Q: The target is putative polygalacturonase inhibitor 1 from commelinids.

Target sequence: MTKIDLSWNELEFDMTRVVFPRRLTKLDLSHNRIRGRVSKSLMDLNQLKDLNLTYNQLCGEIPTGRAMVSHGAECYLHNKCLCGTPLPPCHKASRS

Starting nanobody, numbered sequentially along the chain: QVQLVESGGGLVQAGGSLRLSCAASGFTFDIFKVGWYRQAPGKEREFVAAIFVLDGSTYYADSVKGRFTISRDNAKNTVYLQMNSLKPEDTAVYYCAVGLETDDSPTGGFFYWGQGTQVTVSS

This is the structural model for those sequences.
């Protein structure tokens, strides 16, 4: 089992292009200053049971897919401007 | 929490060798990339070397290729930088860094740095 818990560390980096191990079962990056978009790498993590991205500075549309929706909306809350299922839809005019 | 501790620095004559160590606590290196940066007085911090966890590949700055070797010992949760054929221009504080791998840059994604260890190469 592979687990990542880096919560509460004041981390600051762009998550957009990060690549995670496919065997990852837990990812907790909550309570940091992480920016960019939710990495599309998360769509391929079929073993991921626990996801927490709350309290960061993420923005943009959450990658589409059953894996992203299965974690529920609560794991994405308290970010800068995340949108898309399981959160409310994105408004196209908000990002130019 | 997460802590990185560098060791192995010191004073060495040109042409000599040193091995730096970076030990981690609070996490394991087996899912993170590890790199070395250095900063000479009055200069910007510059990339030296990195070792990647997903495929075990290594990457070096041009100025150290062929002279420096980065390696990993997961059993000891430690990364090493073997520095051979040292030159006075290698004099700097060397920092261990850890980060997450990215698909677009060998030098992106570093977010923790150690306190640094001084390397001084005399002529």
């Amino acid at each position: 089992m592979t687990k990542i818990d880096l919560s509460w560390n004041e981390l600051e980096f762009d998550m957009t292009r990060v690549v995670f191990p496919r065997r990852l079962t837990k990812l907790d990056l909550s309570h940091n200053r992480i920016r960019g978009r939710v990495s599309k790498s998360l769509m391929d993590l079929n073993q991921l049971k626990d996801l927490n991205l709350t309290y960061n500075q993420l923005c943009g549309e959450i990658p589409t897919g059953r894996a992203m929706v299965s974690h529920g909306a609560e794991c994405y809350l308290h970010n800068k401007c995340l949108c898309g299922t399981p959160l409310p839809p994105c408004h196209k005019a908000s990002r130019s | 929490q997460v802590q990185l501790v560098e060791s192995g620095g010191g004073l060495v004559q040109a042409g000599g060798s040193l091995r730096l160590s970076c030990a981690a606590s609070g996490f394991t290196f087996d899912i993170f990339k590890v790199g070395w940066y250095r900063q000479a007085p009055g200069k910007e911090r510059e990339f030296v070397a990195a070792i990647f966890v997903l495929d075990g590949s290594t990457y070096y700055a041009d100025s150290v290729k062929g002279r420096f070797t980065i390696s990993r010992d997961n059993a000891k949760n430690t990364v090493y930088l073997q520095m051979n054929s040292l030159k006075p221009e290698d004099t700097a504080v060397y920092y261990c860094a850890v980060g997450l791998e990215t698909d677009d840059s060998p030098t992106g994604g570093f977010f923790y740095w150690g306190q640094g260890t001084q390397v001084t190469v005399s002529s």

A: All structures and binding effects discussed here are computed, not measured.

Q: The binder's L100, in CDR3, rests against the target's F13 and V18. After L100Y, is the binder predicted to attach better than before?

A: No, it is predicted to attach far less well, so the starting design remains the template, the design on which mutations are made. The variant has no reliable docked position. One plausible reason is that tyrosine brings a hydroxyl into greasy surroundings, where it would shed water without finding a hydrogen-bond partner.

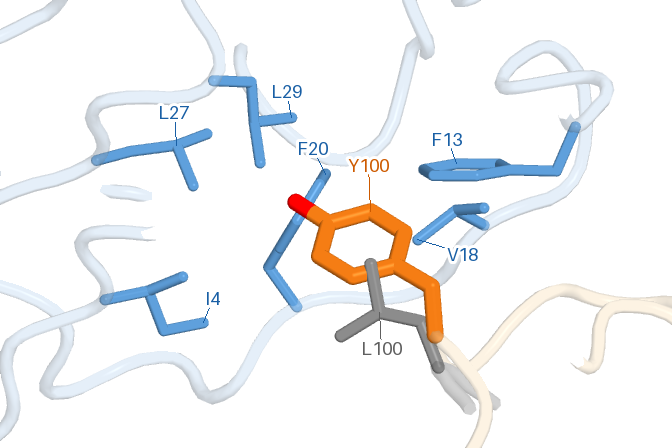
L100Y overlaid on the earlier pose near the target's F13, V18 and F20, with the old side chain gray, the new one orange and target residues blue. In every panel, a dashed line is a polar contact in that particular model; the text goes by what most predictions agree on, which may be fewer bonds.

Q: The binder's Y112, at the end of CDR3, only grazes the target's L11. Is Y112F favourable or unfavourable for binding?

A: Neither; it looks neutral in the prediction, and the template stays. F112 settles against the target's L11, and the binder's L100 picks up the target's F20, but these contacts bring no clear benefit. The hydroxyl at 112 seems to matter little.

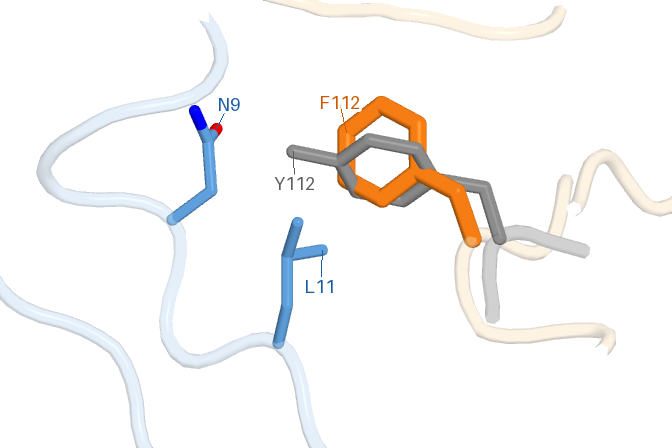
Y112F beside the target's N9 and L11.

Q: Were the binder to carry Y112P, replacing that same tyrosine at the edge of the target's L11, how would it fare?

A: Likely far worse than the template, which is kept. No convincing complex is predicted. Proline restricts the backbone and lacks an amide hydrogen, so it may distort the base of CDR3 even though the old side chain hardly meets the target.

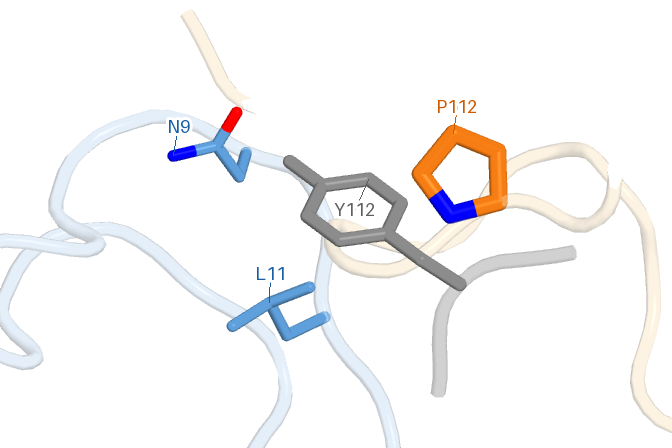
Y112P overlaid on the earlier pose, by the target's N9 and L11.

Q: Claim: Y112L, which puts leucine in place of the ring brushing the target's L11, makes a better binder than the template. Agree or disagree?

A: Agree, it is predicted to bind far better, and it becomes the template. L112 itself makes no lasting contact with the target. Instead, the binder's framework residue V2 now lies against the target's N9 and forms a backbone hydrogen bond with it. Meanwhile the binder's L100 loses the target's F13, and the binder's D103 loses the target's V19. Removing the ring while keeping an ordinary backbone may let the binder's N-terminus approach, though the contacts hardly explain so large a gain.

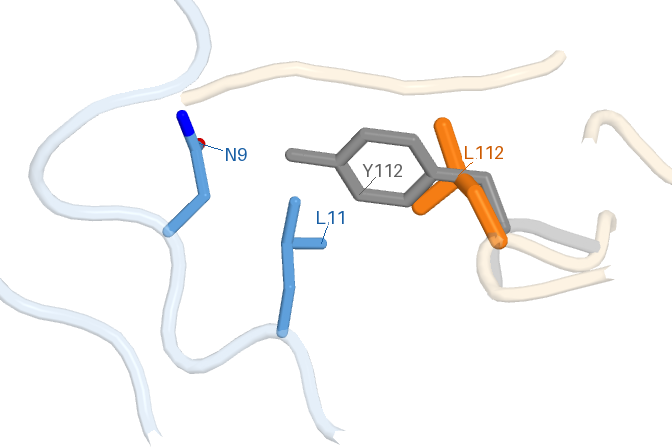
Y112L with the target's N9 and L11.

Q: In CDR3, the binder's T102 sits against the target's R17 and V18, while the binder's D104 touches R17 and forms a salt bridge with it. With T102W and D104E together, should the binder attach better?

A: No, it is expected to attach far less well, with no dependable pose, and both mutations are dropped. Tryptophan may be too bulky for the space threonine occupies, and glutamate keeps the charge but holds it farther out. Their effects cannot be separated here.

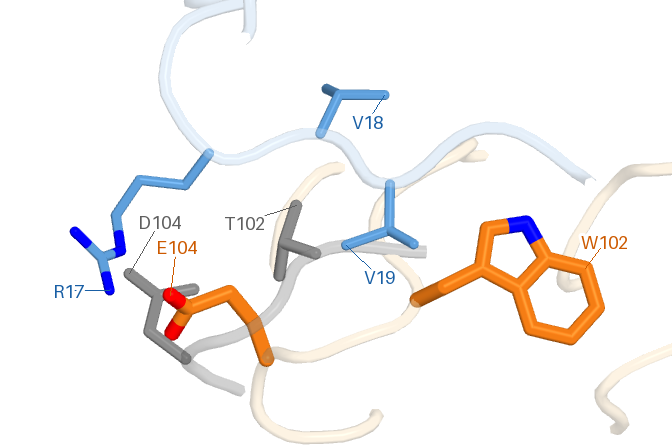
T102W and D104E overlaid on the earlier pose, near the target's R17, V18 and V19.

Q: The binder's E101, also in CDR3, shares a backbone-to-backbone hydrogen bond with the target's V19. Is E101Y favourable or unfavourable?

A: Unfavourable in the prediction, so the template is unchanged. Y101 keeps the hydrogen bond, and the binder's L100 even regains the target's F13. The contacts do not account for the decline.

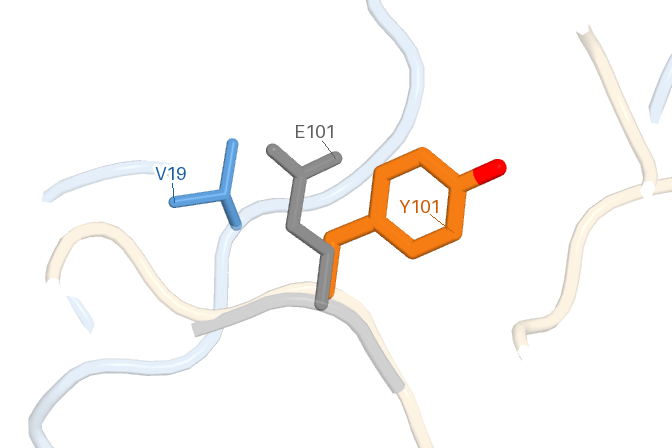
E101Y next to the target's V19.

Q: The binder's D103 holds the target's R17 through a backbone hydrogen bond, close packing and a salt bridge, and the binder's T102 touches the target's R17 and V18. How would a variant with T102K and D103P fare?

A: Likely far worse than the template, and it is not kept. The prediction finds no trustworthy binding arrangement. Lysine puts a positive charge near the target's arginine, while proline removes an acid and constrains a hydrogen-bonding stretch of backbone. Either or both could be responsible.

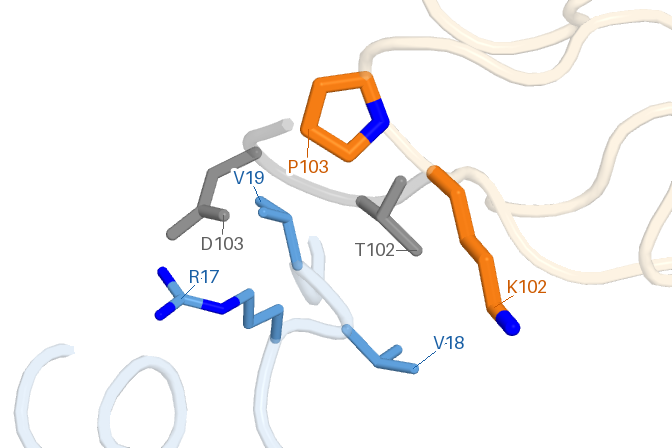
T102K and D103P by the target's R17, V18 and V19.

Q: Claim: T102A with D104S improves on the template. These shorten the binder's threonine against the target's R17 and V18 and replace its aspartate salt-bridged to R17. Agree or disagree?

A: Disagree; predicted binding is far worse, and the template stands. Again the binder finds no well-defined position. Small side chains should not clash, so lost packing, the lost negative charge or both are the likelier causes.

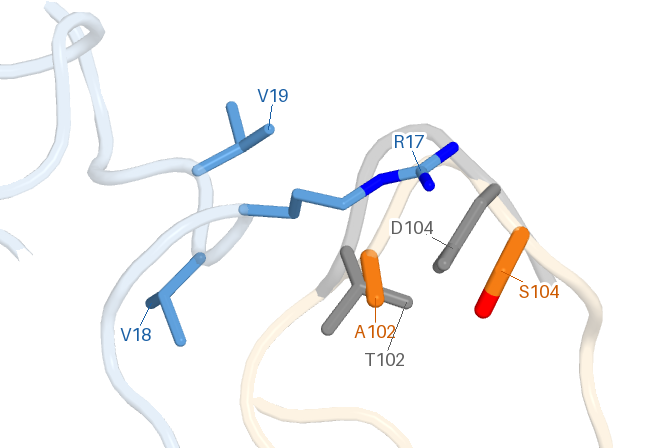
T102A and D104S near the target's R17, V18 and V19.

Q: What about T102N alone, at the binder position that leans on the target's R17 and V18? Is attachment predicted to improve?

A: No, it is predicted to be far weaker, so threonine stays. N102 only skims the target's R17 and V19, and the contact with V18 is gone. Threonine's compact, branched shape and methyl group probably suit this spot better than a polar amide. This shows that changing 102 alone can be very costly, although it does not clear the accompanying mutations in the earlier pairs.

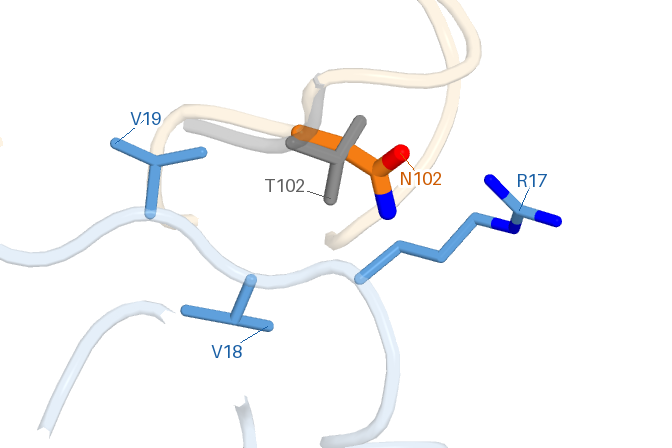
T102N with the target's R17, V18 and V19.

Q: In the current template, the binder's F32 in CDR1 contacts the target's I4 and L6, and the binder's L100 contacts just the target's V18. Is F32L with L100F favourable or unfavourable?

A: Favourable, according to the prediction, and both mutations enter the template. L32 has no persistent target contact, but F100 reaches the target's I4, L6, F13, V18, F20 and L29. The ring appears to fill a hydrophobic pocket, taking over the residues that the binder's F32 used to touch. The smaller residue at 32 may make room for it, so neither mutation can take the credit alone.

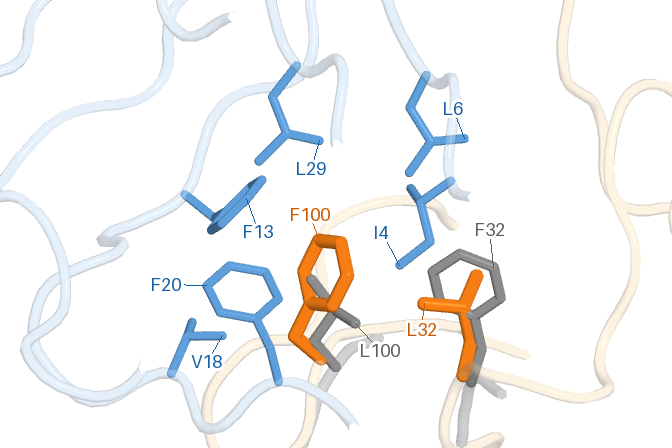
L100F and F32L among the target's I4, L6, F13, V18, F20 and L29.

Q: The binder's L54, in CDR2, lies against the target's P21, and the binder's E101 bonds through its backbone to the target's V19. Were it to carry L54V and E101R, how would it fare?

A: Likely on par with the template, which is retained. V54 no longer keeps hold of the target, R101 preserves the backbone bond, and the binder's F100 loses the target's L29. That a charge reversal passes with so little effect fits a backbone role for 101, though the two mutations could offset each other.

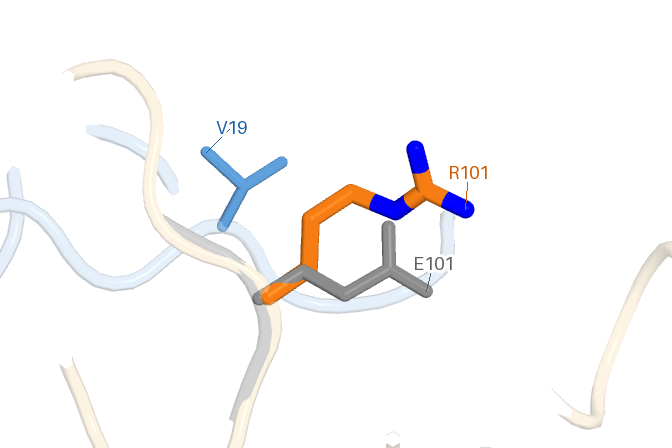
E101R beside the target's V19.

Q: Claim: E101I alone, at that same backbone link to the target's V19, gives a better binder. Agree or disagree?

A: Disagree; predicted binding is about equal, and E101 stays. I101 makes the same hydrogen bond. The glutamate's charge therefore seems dispensable, although the tyrosine result shows that not every replacement is harmless.

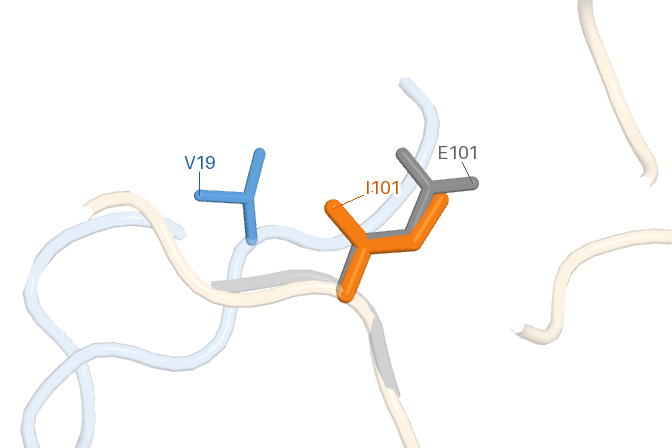
E101I alongside the target's V19.

Q: The binder's I31, in CDR1, touches the target's T2 and I4. After I31L, is the binder expected to attach better?

A: Yes, it is predicted to attach better, and this variant becomes the template. L31 keeps both contacts and adds the target's M1 and P21, while the binder's neighbouring D30 also meets M1. Leucine has the same atoms as isoleucine but branches farther from the backbone, which probably lets it spread better over this largely nonpolar surface.

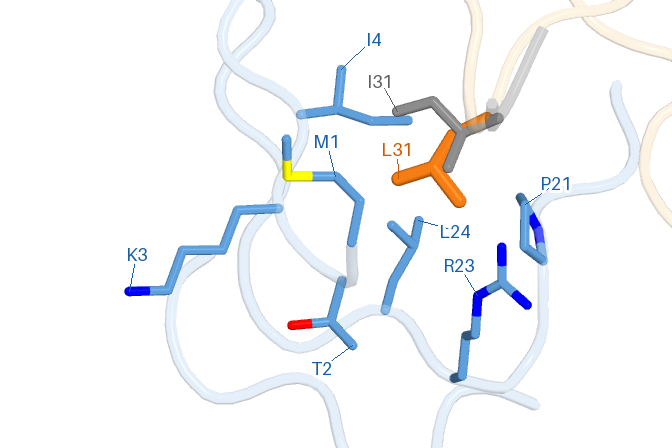
I31L near the target's M1, T2, I4 and P21.

Q: The binder's F100 nestles among the target's I4, L6, F13, V18, F20 and L29. Is F100Y favourable or unfavourable?

A: Strongly unfavourable in the prediction, so phenylalanine is kept. Y100 still occupies the pocket, losing only the target's L6. Since the sole chemical difference is a hydroxyl, the likely cost is burying that polar group among hydrocarbon side chains, perhaps with some crowding. This agrees with L100Y, and shows that a similar set of contacts can hide a poor chemical match.

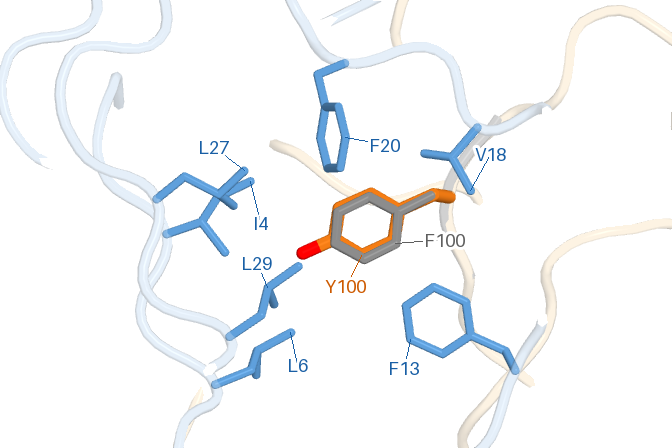
F100Y amid the target's I4, L6, F13, V18, F20 and L29.

Q: The binder's F111, in CDR3, covers the target's L6, L11 and F13. How would F111L fare against the template?

A: Likely worse, and it is not carried forward. L111 holds on to the target's L11 and F13 but loses L6. The binder's D30 gains a hydrogen bond to the backbone of the target's M1, which apparently does not compensate. Leucine is still hydrophobic, but seems too small to span the patch as the ring does.

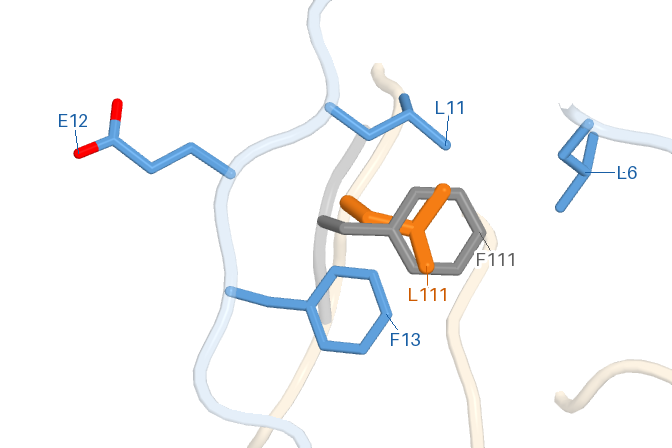
F111L with the target's L6, L11 and F13.

Q: Claim: F100Y with D103H beats the template. The binder's F100 fills the hydrophobic pocket, and its D103 touches the target's R17 and V19, with a salt bridge and a backbone hydrogen bond to R17. Agree or disagree?

A: Disagree; it is predicted to bind far worse, with no credible docking, and the template holds. Histidine gives up the negative charge facing the target's R17, which may add to the damage. But F100Y is already very harmful alone, so this says little about D103H itself.

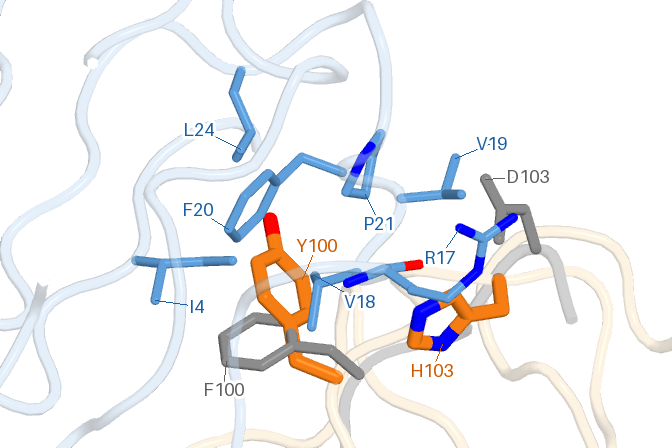
F100Y and D103H overlaid on the earlier pose, near the target's R17, V18, V19 and F20.

Q: With F111E replacing the binder's ring over the target's L6, L11 and F13, is attachment predicted to improve?

A: No, it is predicted to weaken, so F111 stays. E111 touches only the target's F13. The binder's D30 adds hydrogen bonds to the target's M1 backbone and, through its own backbone, to the target's R23, but these do not appear to make up the loss. A charged side chain is probably a poor cover for this oily patch.

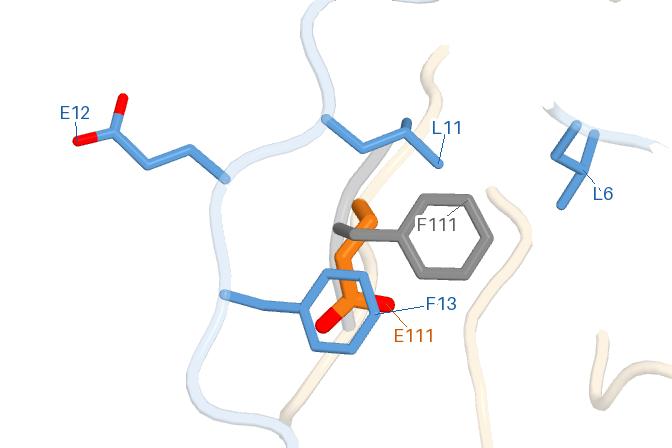
F111E by the target's L6, L11 and F13.

Q: Is F100N favourable or unfavourable, given that the binder's F100 contacts the target's I4, L6, F13, V18, F20 and L29?

A: Strongly unfavourable as modelled, and the template is kept. The variant settles into no reliable pose. Asparagine is both small and polar, so it would probably leave the pocket underfilled while offering an amide where a hydrocarbon is needed.

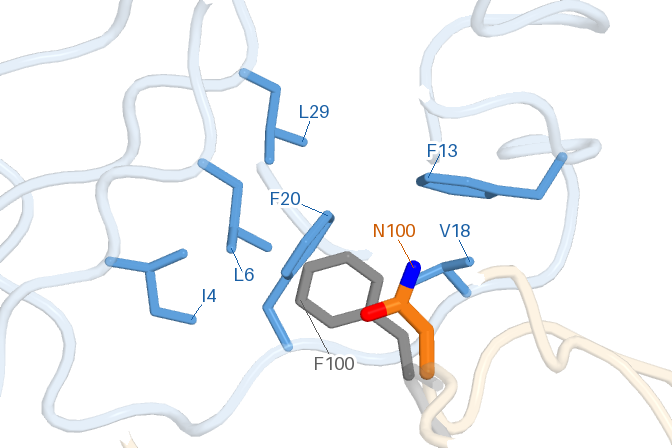
F100N overlaid on the earlier pose, among the target's I4, L6, F13, V18, F20 and L29.

Q: Which design is best overall?

A: The one carrying I31L, F32L, L100F and Y112L. It is predicted to bind far better than the starting design, and its interface is modelled with confidence.

Final sequence: QVQLVESGGGLVQAGGSLRLSCAASGFTFDLLKVGWYRQAPGKEREFVAAIFVLDGSTYYADSVKGRFTISRDNAKNTVYLQMNSLKPEDTAVYYCAVGFETDDSPTGGFFLWGQGTQVTVSS

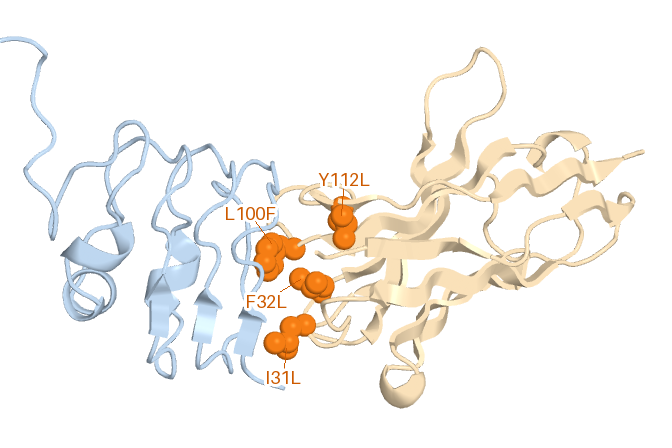
The whole final complex, with the target pale blue, the binder pale orange and the side chains that differ from the start as orange spheres.

Q: What does this target want from a binder?

A: The predictions favour hydrophobic packing beside a polar anchor. At the centre is phenylalanine at binder position 100, introduced together with leucine at 32, filling the pocket of the target's I4, L6, F13, V18, F20 and L29. A second phenylalanine at binder position 111 covers the target's L6, L11 and F13, and leucine at binder position 31 fits the target's M1, T2, I4 and P21.

The anchor is the binder's stretch from 101 to 104, with backbone hydrogen bonds to the target's V19 and R17, a compact threonine at 102 and two aspartates pairing with R17. The aspartates are never changed alone, so their individual importance is less certain. At binder position 112, leucine is favoured over an aromatic ring, possibly because it lets the binder's V2 reach the target's N9.

In the binder, the predictions argue against polar groups at 100, even a single hydroxyl, and against smaller or charged residues at 111, proline at 112, tyrosine at 101, and disturbing the threonine and aspartates that face the target's R17.